Shaping a minibinder against a DUF4760 protein

Our target was a DUF4760 domain-containing protein from Burkholderiales. Its site was mostly helical, running from a hydrophobic stretch into a more polar, charged region.

Here is the target: MSVADLLQGASNVATAIAAVFTAFGAWAAVRQLRLLEQQSVTSFEDGLVDEYRDIAKDLPLDALLGLEMSAKDVANVLPVFYRYFDLCNQQVFLHKQGRIRADTWVLWKDGIESNLRRPAFARAWAEISARAIGDFDELRALCPPPQATAPKGAA

And here is the starting minibinder, 91 residues forming two helices joined by a loop: EKEKLKKIIAQIEAHIRFAEAQIKQYKAQIKALEDKLEEYEKYPNLFPPGPPPKVLKNQIKIAKFLKKPWEIVLKILKKILKAFKALLKAI

Predicted starting complex, target first:
Amino acid sequence: MSVADLLQGASNVATAIAAVFTAFGAWAAVRQLRLLEQQSVTSFEDGLVDEYRDIAKDLPLDALLGLEMSAKDVANVLPVFYRYFDLCNQQVFLHKQGRIRADTWVLWKDGIESNLRRPAFARAWAEISARAIGDFDELRALCPPPQATAPKGAA
Amino acid sequence: EKEKLKKIIAQIEAHIRFAEAQIKQYKAQIKALEDKLEEYEKYPNLFPPGPPPKVLKNQIKIAKFLKKPWEIVLKILKKILKAFKALLKAI
């Protein structure tokens, strides 16, 4: 077997490798882009979950368990409830923009509605919505505040 | 002629480096997804829930499926490189 024969064989093998590599690379690139797109959506949702868990660390256990809290005790942690309602409002807004997956939103909507039925959350929502005129438009639409007093007017 | 073989070897080495980079990227993707899956499974009852574990598991499955052919390609390329380097030494 001559050196020329060996070199021709090596060149043929290299050509076959390049062709297979190119075809596989193109297919893999398309699939990787679709995977990255899926990850971008779930990673975005994950960031909002992380933000909720940080807020929940500061919420009183009685509020989370659905126990009554006095008006004074709610007032002491009202800023934490404000952050929670701000997050909820953002979640509704992002859902309306189509940035939250539909199956995720079903769960988040149920959770928001359930939380706002809890006594401490309901009290906090009534107070914050009455005082934060012009804020929380999306959350107000989902969970209308009690009408014990007339809503404040536009800013 | 000897220079032609050296160019072929360099091309194969470039393919090997590209395959290694792809595998490294998939390993990092899989690790990040597995860490998130573990986090959500640790706290399944906290509100709001994260993405359903099924979604993350599917993404991990796809990433592993895409990584495996690169691993096979890498093994083959390394064997071919060894053969070509031996040929270069023989001439």

Every structure and outcome here was a prediction from modeling, not a measurement. Each mutant was built on the best design so far, the incumbent, and all mutations were in the binder.

1. When L to I at position 87 was modeled, the complex was destabilized. Late in the second helix, L87 had rested against target L6, and with isoleucine the binder could not be placed reliably. Both side chains are hydrophobic, so shape or helix preference probably mattered. Leucine stayed.

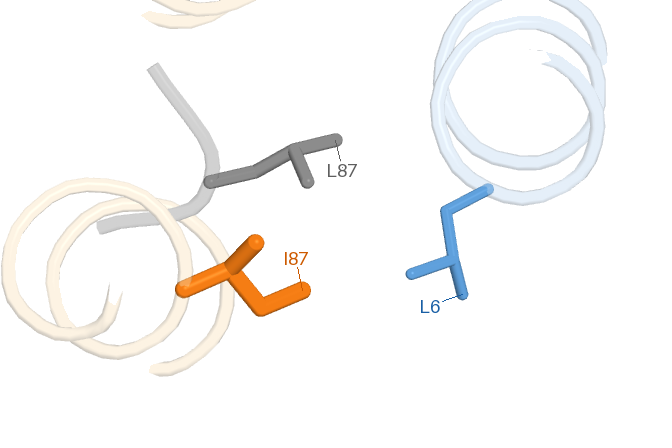
L to I at position 87 beside target L6, with the old side chain gray, the new one orange and the target blue. In every panel, a dashed line is a polar contact in that particular model; the description keeps to bonds found in a majority of the models.

2. The binder with Q to F at position 29 was a weaker predicted hit than the incumbent and was dropped. On the first helix, Q29 had lain against target Q39. The mutant had no dependable placement, perhaps because a bulky ring suited that polar neighbor poorly.

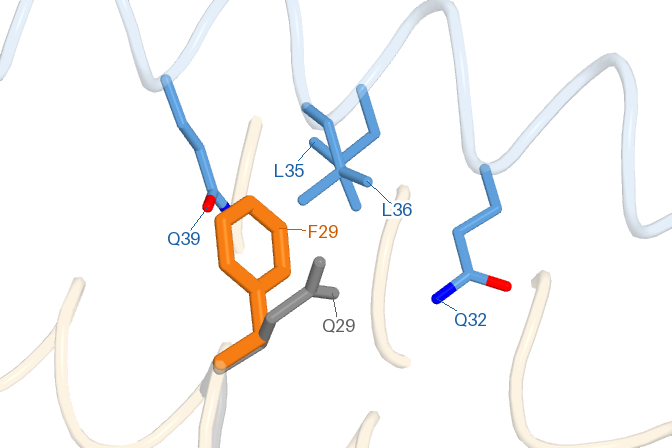
Q to F at position 29, overlaid on the earlier pose, with target Q32, L35, L36 and Q39.

3. The mutant with Y to L at position 26 and V to Y at position 55 was predicted to gain affinity and became the incumbent. Position 26 only grazed the target either way. Early in the second helix, V55 had touched target R101; tyrosine kept that contact, reached T42 and hydrogen-bonded to D103. Its length and hydroxyl plausibly helped, though this pairing could not assign credit.

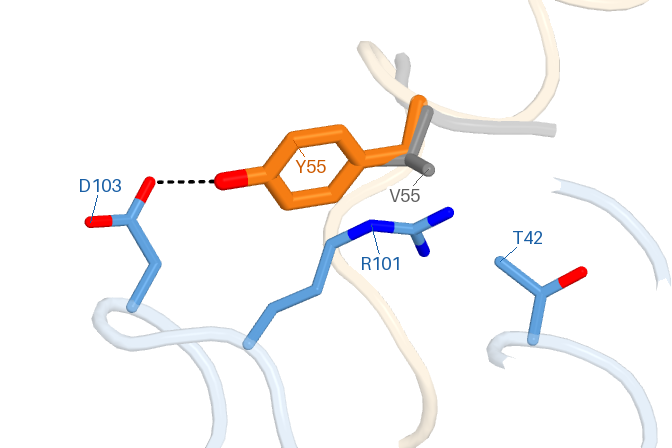
V to Y at position 55, with target T42, R101 and D103.

4. Honestly, K to Q at position 36 with P to G at position 49 looked like a big step backward in the model, and neither was kept. K36 had leaned on target D46, and the loop's P49 on target L107. No convincing complex emerged. Losing a positive charge beside an acid, loosening the loop, or both could have been responsible.

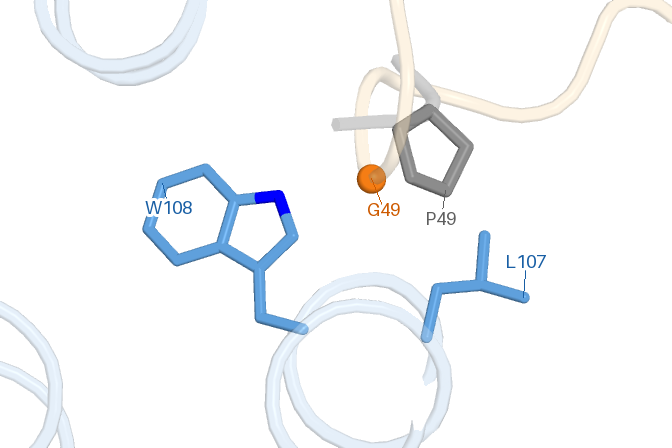
P to G at position 49, with target L107 and W108.

5. When K to W at position 54 and F to R at position 84 were modeled, the complex was greatly destabilized, and the incumbent stood. K54 had made no lasting contact, whereas F84 had covered target A10 and V13. The mutant's placement was uncertain. A charge on that hydrophobic patch seemed the likelier cause, but the tryptophan could not be excluded.

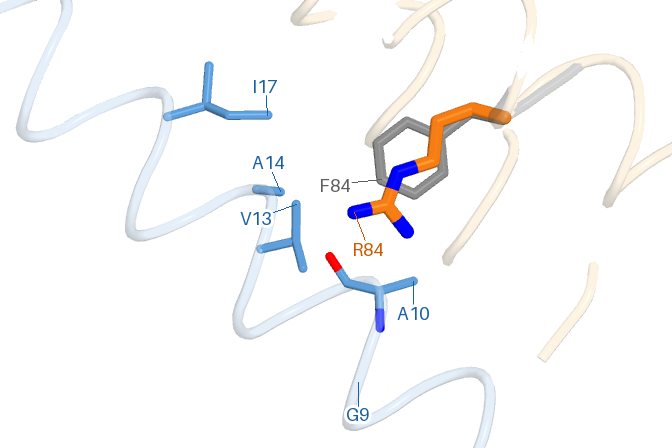
F to R at position 84, overlaid on the earlier pose, with target A10, V13, A14 and I17.

6. The binder with W to S at position 70 and V to M at position 73 was a far weaker predicted hit and was discarded. Both second-helix residues had nestled against target F21 and F24, with W70 also reaching A28. No reliable arrangement remained. Serine presumably could not replace the broad ring, and methionine may have fitted poorly too.

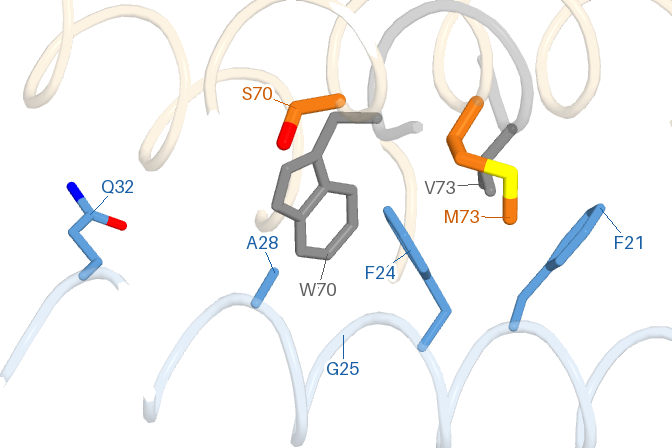
W to S at position 70 and V to M at position 73, with target F21, F24, G25 and A28.

7. The mutant with Y to N at position 40 and Y to D at position 55 was expected to roughly keep the incumbent's affinity, so both tyrosines stayed. Position 40 lost its hydrogen bond to target D46. Position 55 gave up target T42 and D103 but formed a salt bridge with R101, while the binder's loop gained contacts with target W108 and G111. Gains and losses may have canceled.

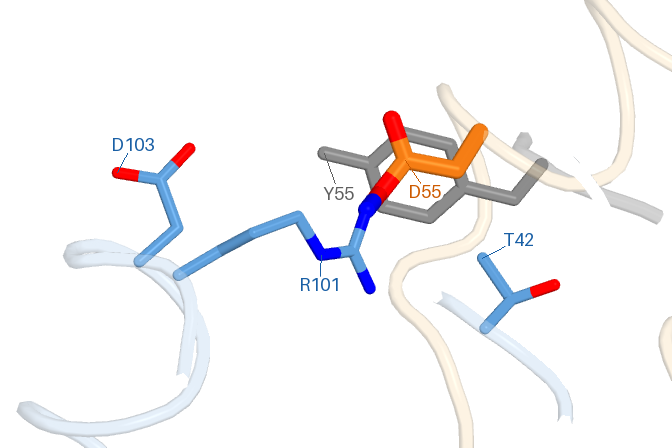
Y to D at position 55, with target T42, R101 and D103.

8. Frankly, A to T at position 63 looked like a major predicted setback, and alanine remained. In the second helix, A63 had only brushed target L35, yet the mutant found no clear binding position. That light contact hardly explained the result; perhaps a branched side chain crowded the site or strained the helix.

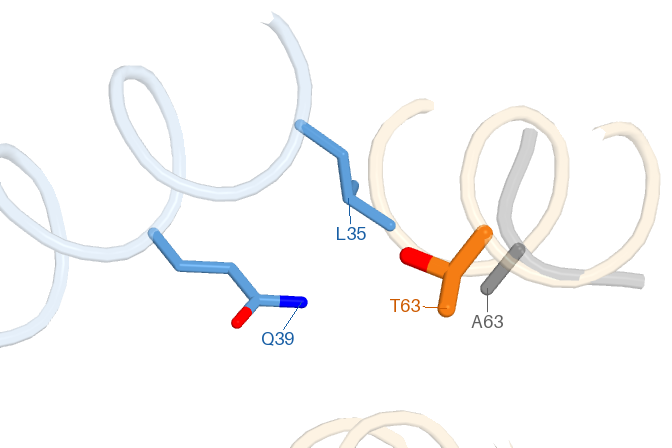
A to T at position 63, overlaid on the earlier pose, with target L35 and Q39.

9. When I to E at position 62 was modeled, the complex was stabilized, giving a new incumbent. On the second helix, isoleucine had sat against target L35. Glutamate preserved that contact and added a salt bridge to target R31, so it apparently served both a hydrophobic neighbor and a charged one. Elsewhere, binder Q29 gained a hydrogen bond to target Q39.

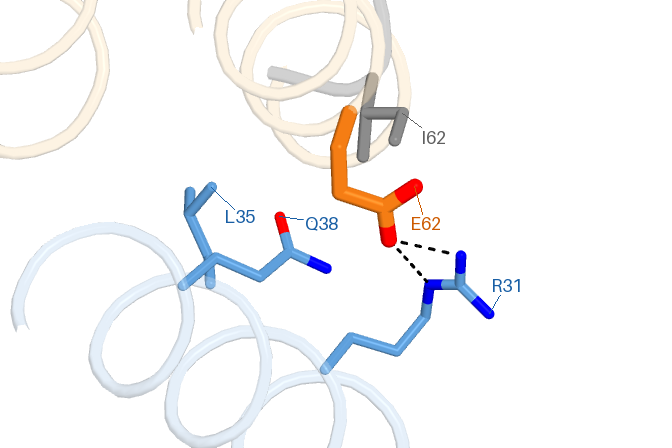
I to E at position 62, with target R31, L35 and Q38.

10. The binder with I to M at position 8 and Y to I at position 55 was a weaker predicted hit and was set aside. Methionine extended the first helix's contact from target A14 to A10 and S11. Isoleucine still met target R101 but lost tyrosine's hydrogen bond to the D103 backbone. Losing that polar group may have outweighed the added packing.

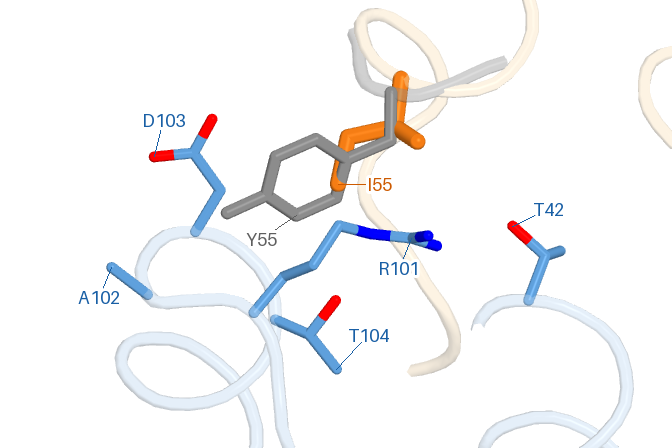
Y to I at position 55, with target T42, R101, D103 and T104.

11. The mutant with G to D at position 50 was predicted to gain affinity and was carried forward. This loop glycine had merely skimmed target V49, R53, L107 and W108. Aspartate made a salt bridge with R53, which seemingly outweighed sitting near the like charge of target D46.

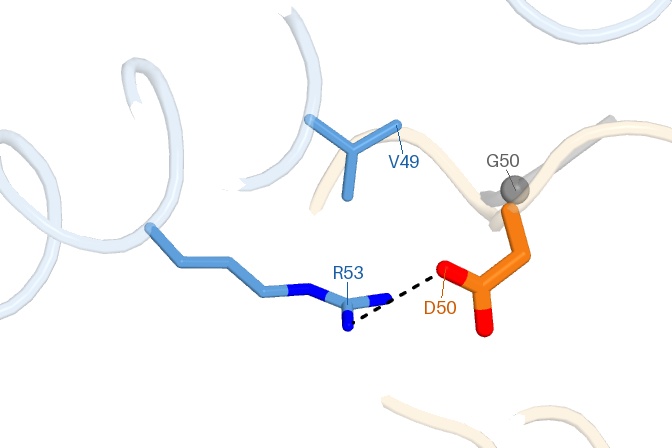
G to D at position 50, with target V49 and R53.

12. Honestly, F to R at position 18 with L to Q at position 87 looked like a step backward in the model, and the incumbent held. Arginine still lay against target F21, as phenylalanine had, while glutamine lost leucine's faint contact with target L6 and A10. Binder D50 also lost its bridge to target R53. Polar side chains probably suited the hydrophobic stretch less well, though neither was tested alone.

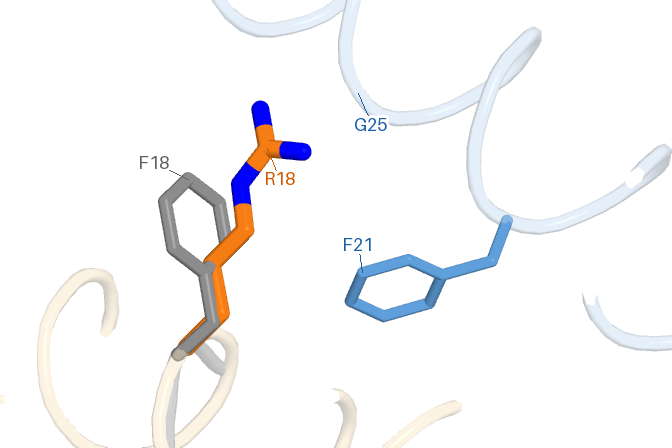
F to R at position 18, with target F21 and G25.

13. When Y to E at position 43 was modeled, the complex was destabilized, so tyrosine stayed. This loop residue had lacked a consistent target partner, and with glutamate it gained a backbone hydrogen bond to target R53. However, binder Q29 and P49 lost hydrogen bonds to target Q32 and W108, while other contacts formed. These mixed changes offered no clear explanation.

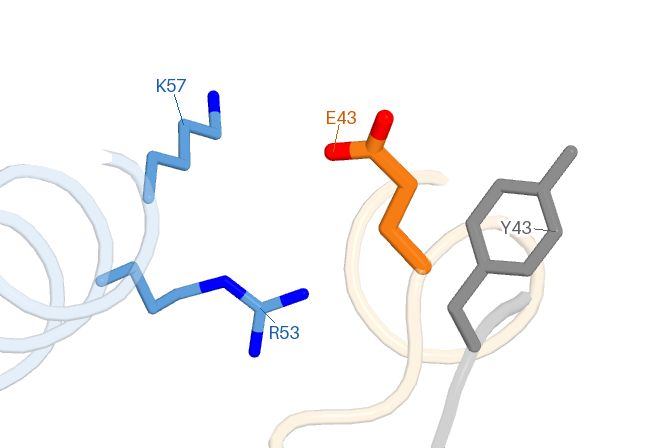
Y to E at position 43, with target R53 and K57.

14. The binder with Q to L at position 59 and E to Y at position 62 was a much weaker predicted hit and went no further. Q59 had fitted against target L35, Q38 and Q39, hydrogen-bonding to T42 and the Q38 backbone, while E62 had paired with target R31. The mutant could not be positioned with confidence, plausibly because leucine cannot supply those hydrogen bonds and tyrosine lacks the charge.

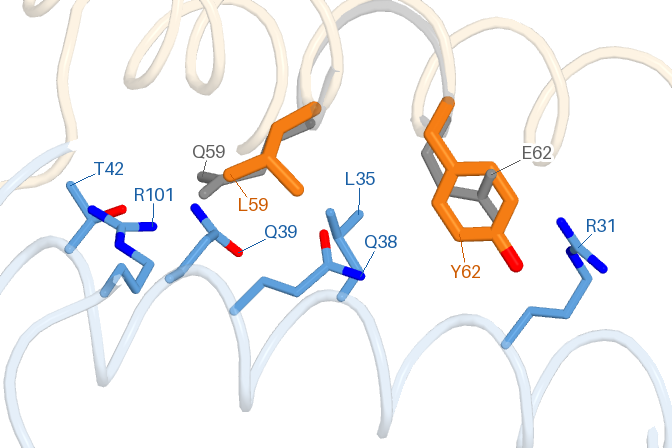
Q to L at position 59 and E to Y at position 62, overlaid on the earlier pose, with target R31, L35, Q38, Q39 and T42.

15. The mutant with L to Y at position 26 was expected to keep about the same affinity, and leucine remained. The restored tyrosine pressed on target Q32, which leucine had only grazed, but binder L66 lost contact with target A28 and Q32. The tie suggested that Y55 had driven the third mutant's gain, although the background had since changed.

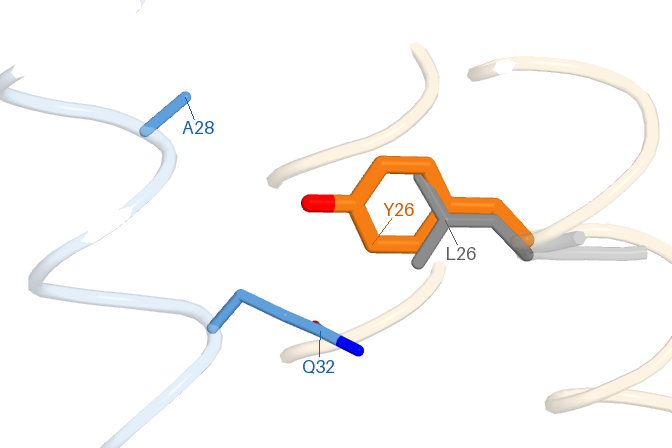
L to Y at position 26, with target A28 and Q32.

16. In the model, Y to K at position 40 with P to I at position 52 looked like an improvement, and both were kept. Y40 had hydrogen-bonded to target D46; lysine formed salt bridges with target D46 and D50, despite the nearby positive R53. Position 52 moved from target D103, T104 and L107 to T42, E45 and D46, and the binder's loop contacts shifted. Charge pairing, repacking or both could have helped.

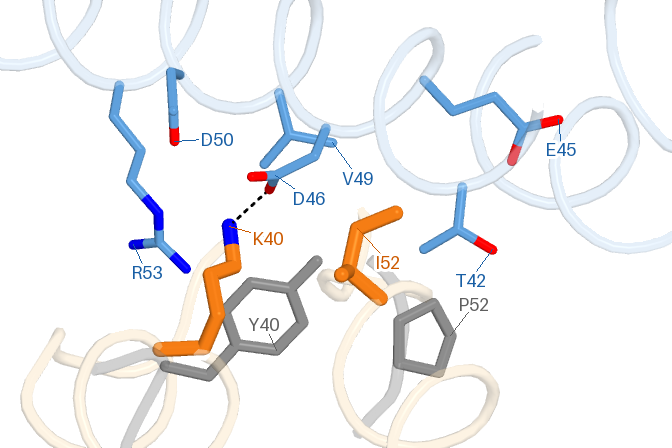
Y to K at position 40 and P to I at position 52, with the old binder overlaid on the new pose beside target T42, E45, D46, D50 and R53.

That last mutant was the best overall, predicted to be far better than the start. It carried L26, K40, D50, I52, Y55 and E62, and read: EKEKLKKIIAQIEAHIRFAEAQIKQLKAQIKALEDKLEEKEKYPNLFPPDPIPKYLKNQIKEAKFLKKPWEIVLKILKKILKAFKALLKAI

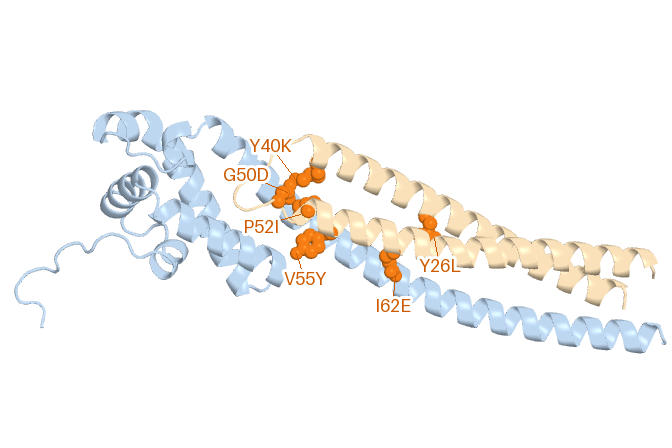
The whole final complex, with the target pale blue, the binder pale orange and side chains differing from the start as orange spheres.

So what did this target want? Along its hydrophobic stretch, from L6 to A28, the predictions favored keeping the binder's nonpolar F18, W70, V73, F84 and L87, though only position 87 was tested alone. In the polar region, they favored matched charges, most clearly binder E62 facing target R31 and binder D50 facing target R53. Paired mutations also supported lysine at 40 beside the target's acids, isoleucine at 52, a side chain capable of polar bonds at 55, and keeping binder K36, P49 and Q59. The predictions argued against putting polar groups on the hydrophobic stretch, an aromatic ring at 29, glutamate at 43, or branching close to the backbone at 63 and 87.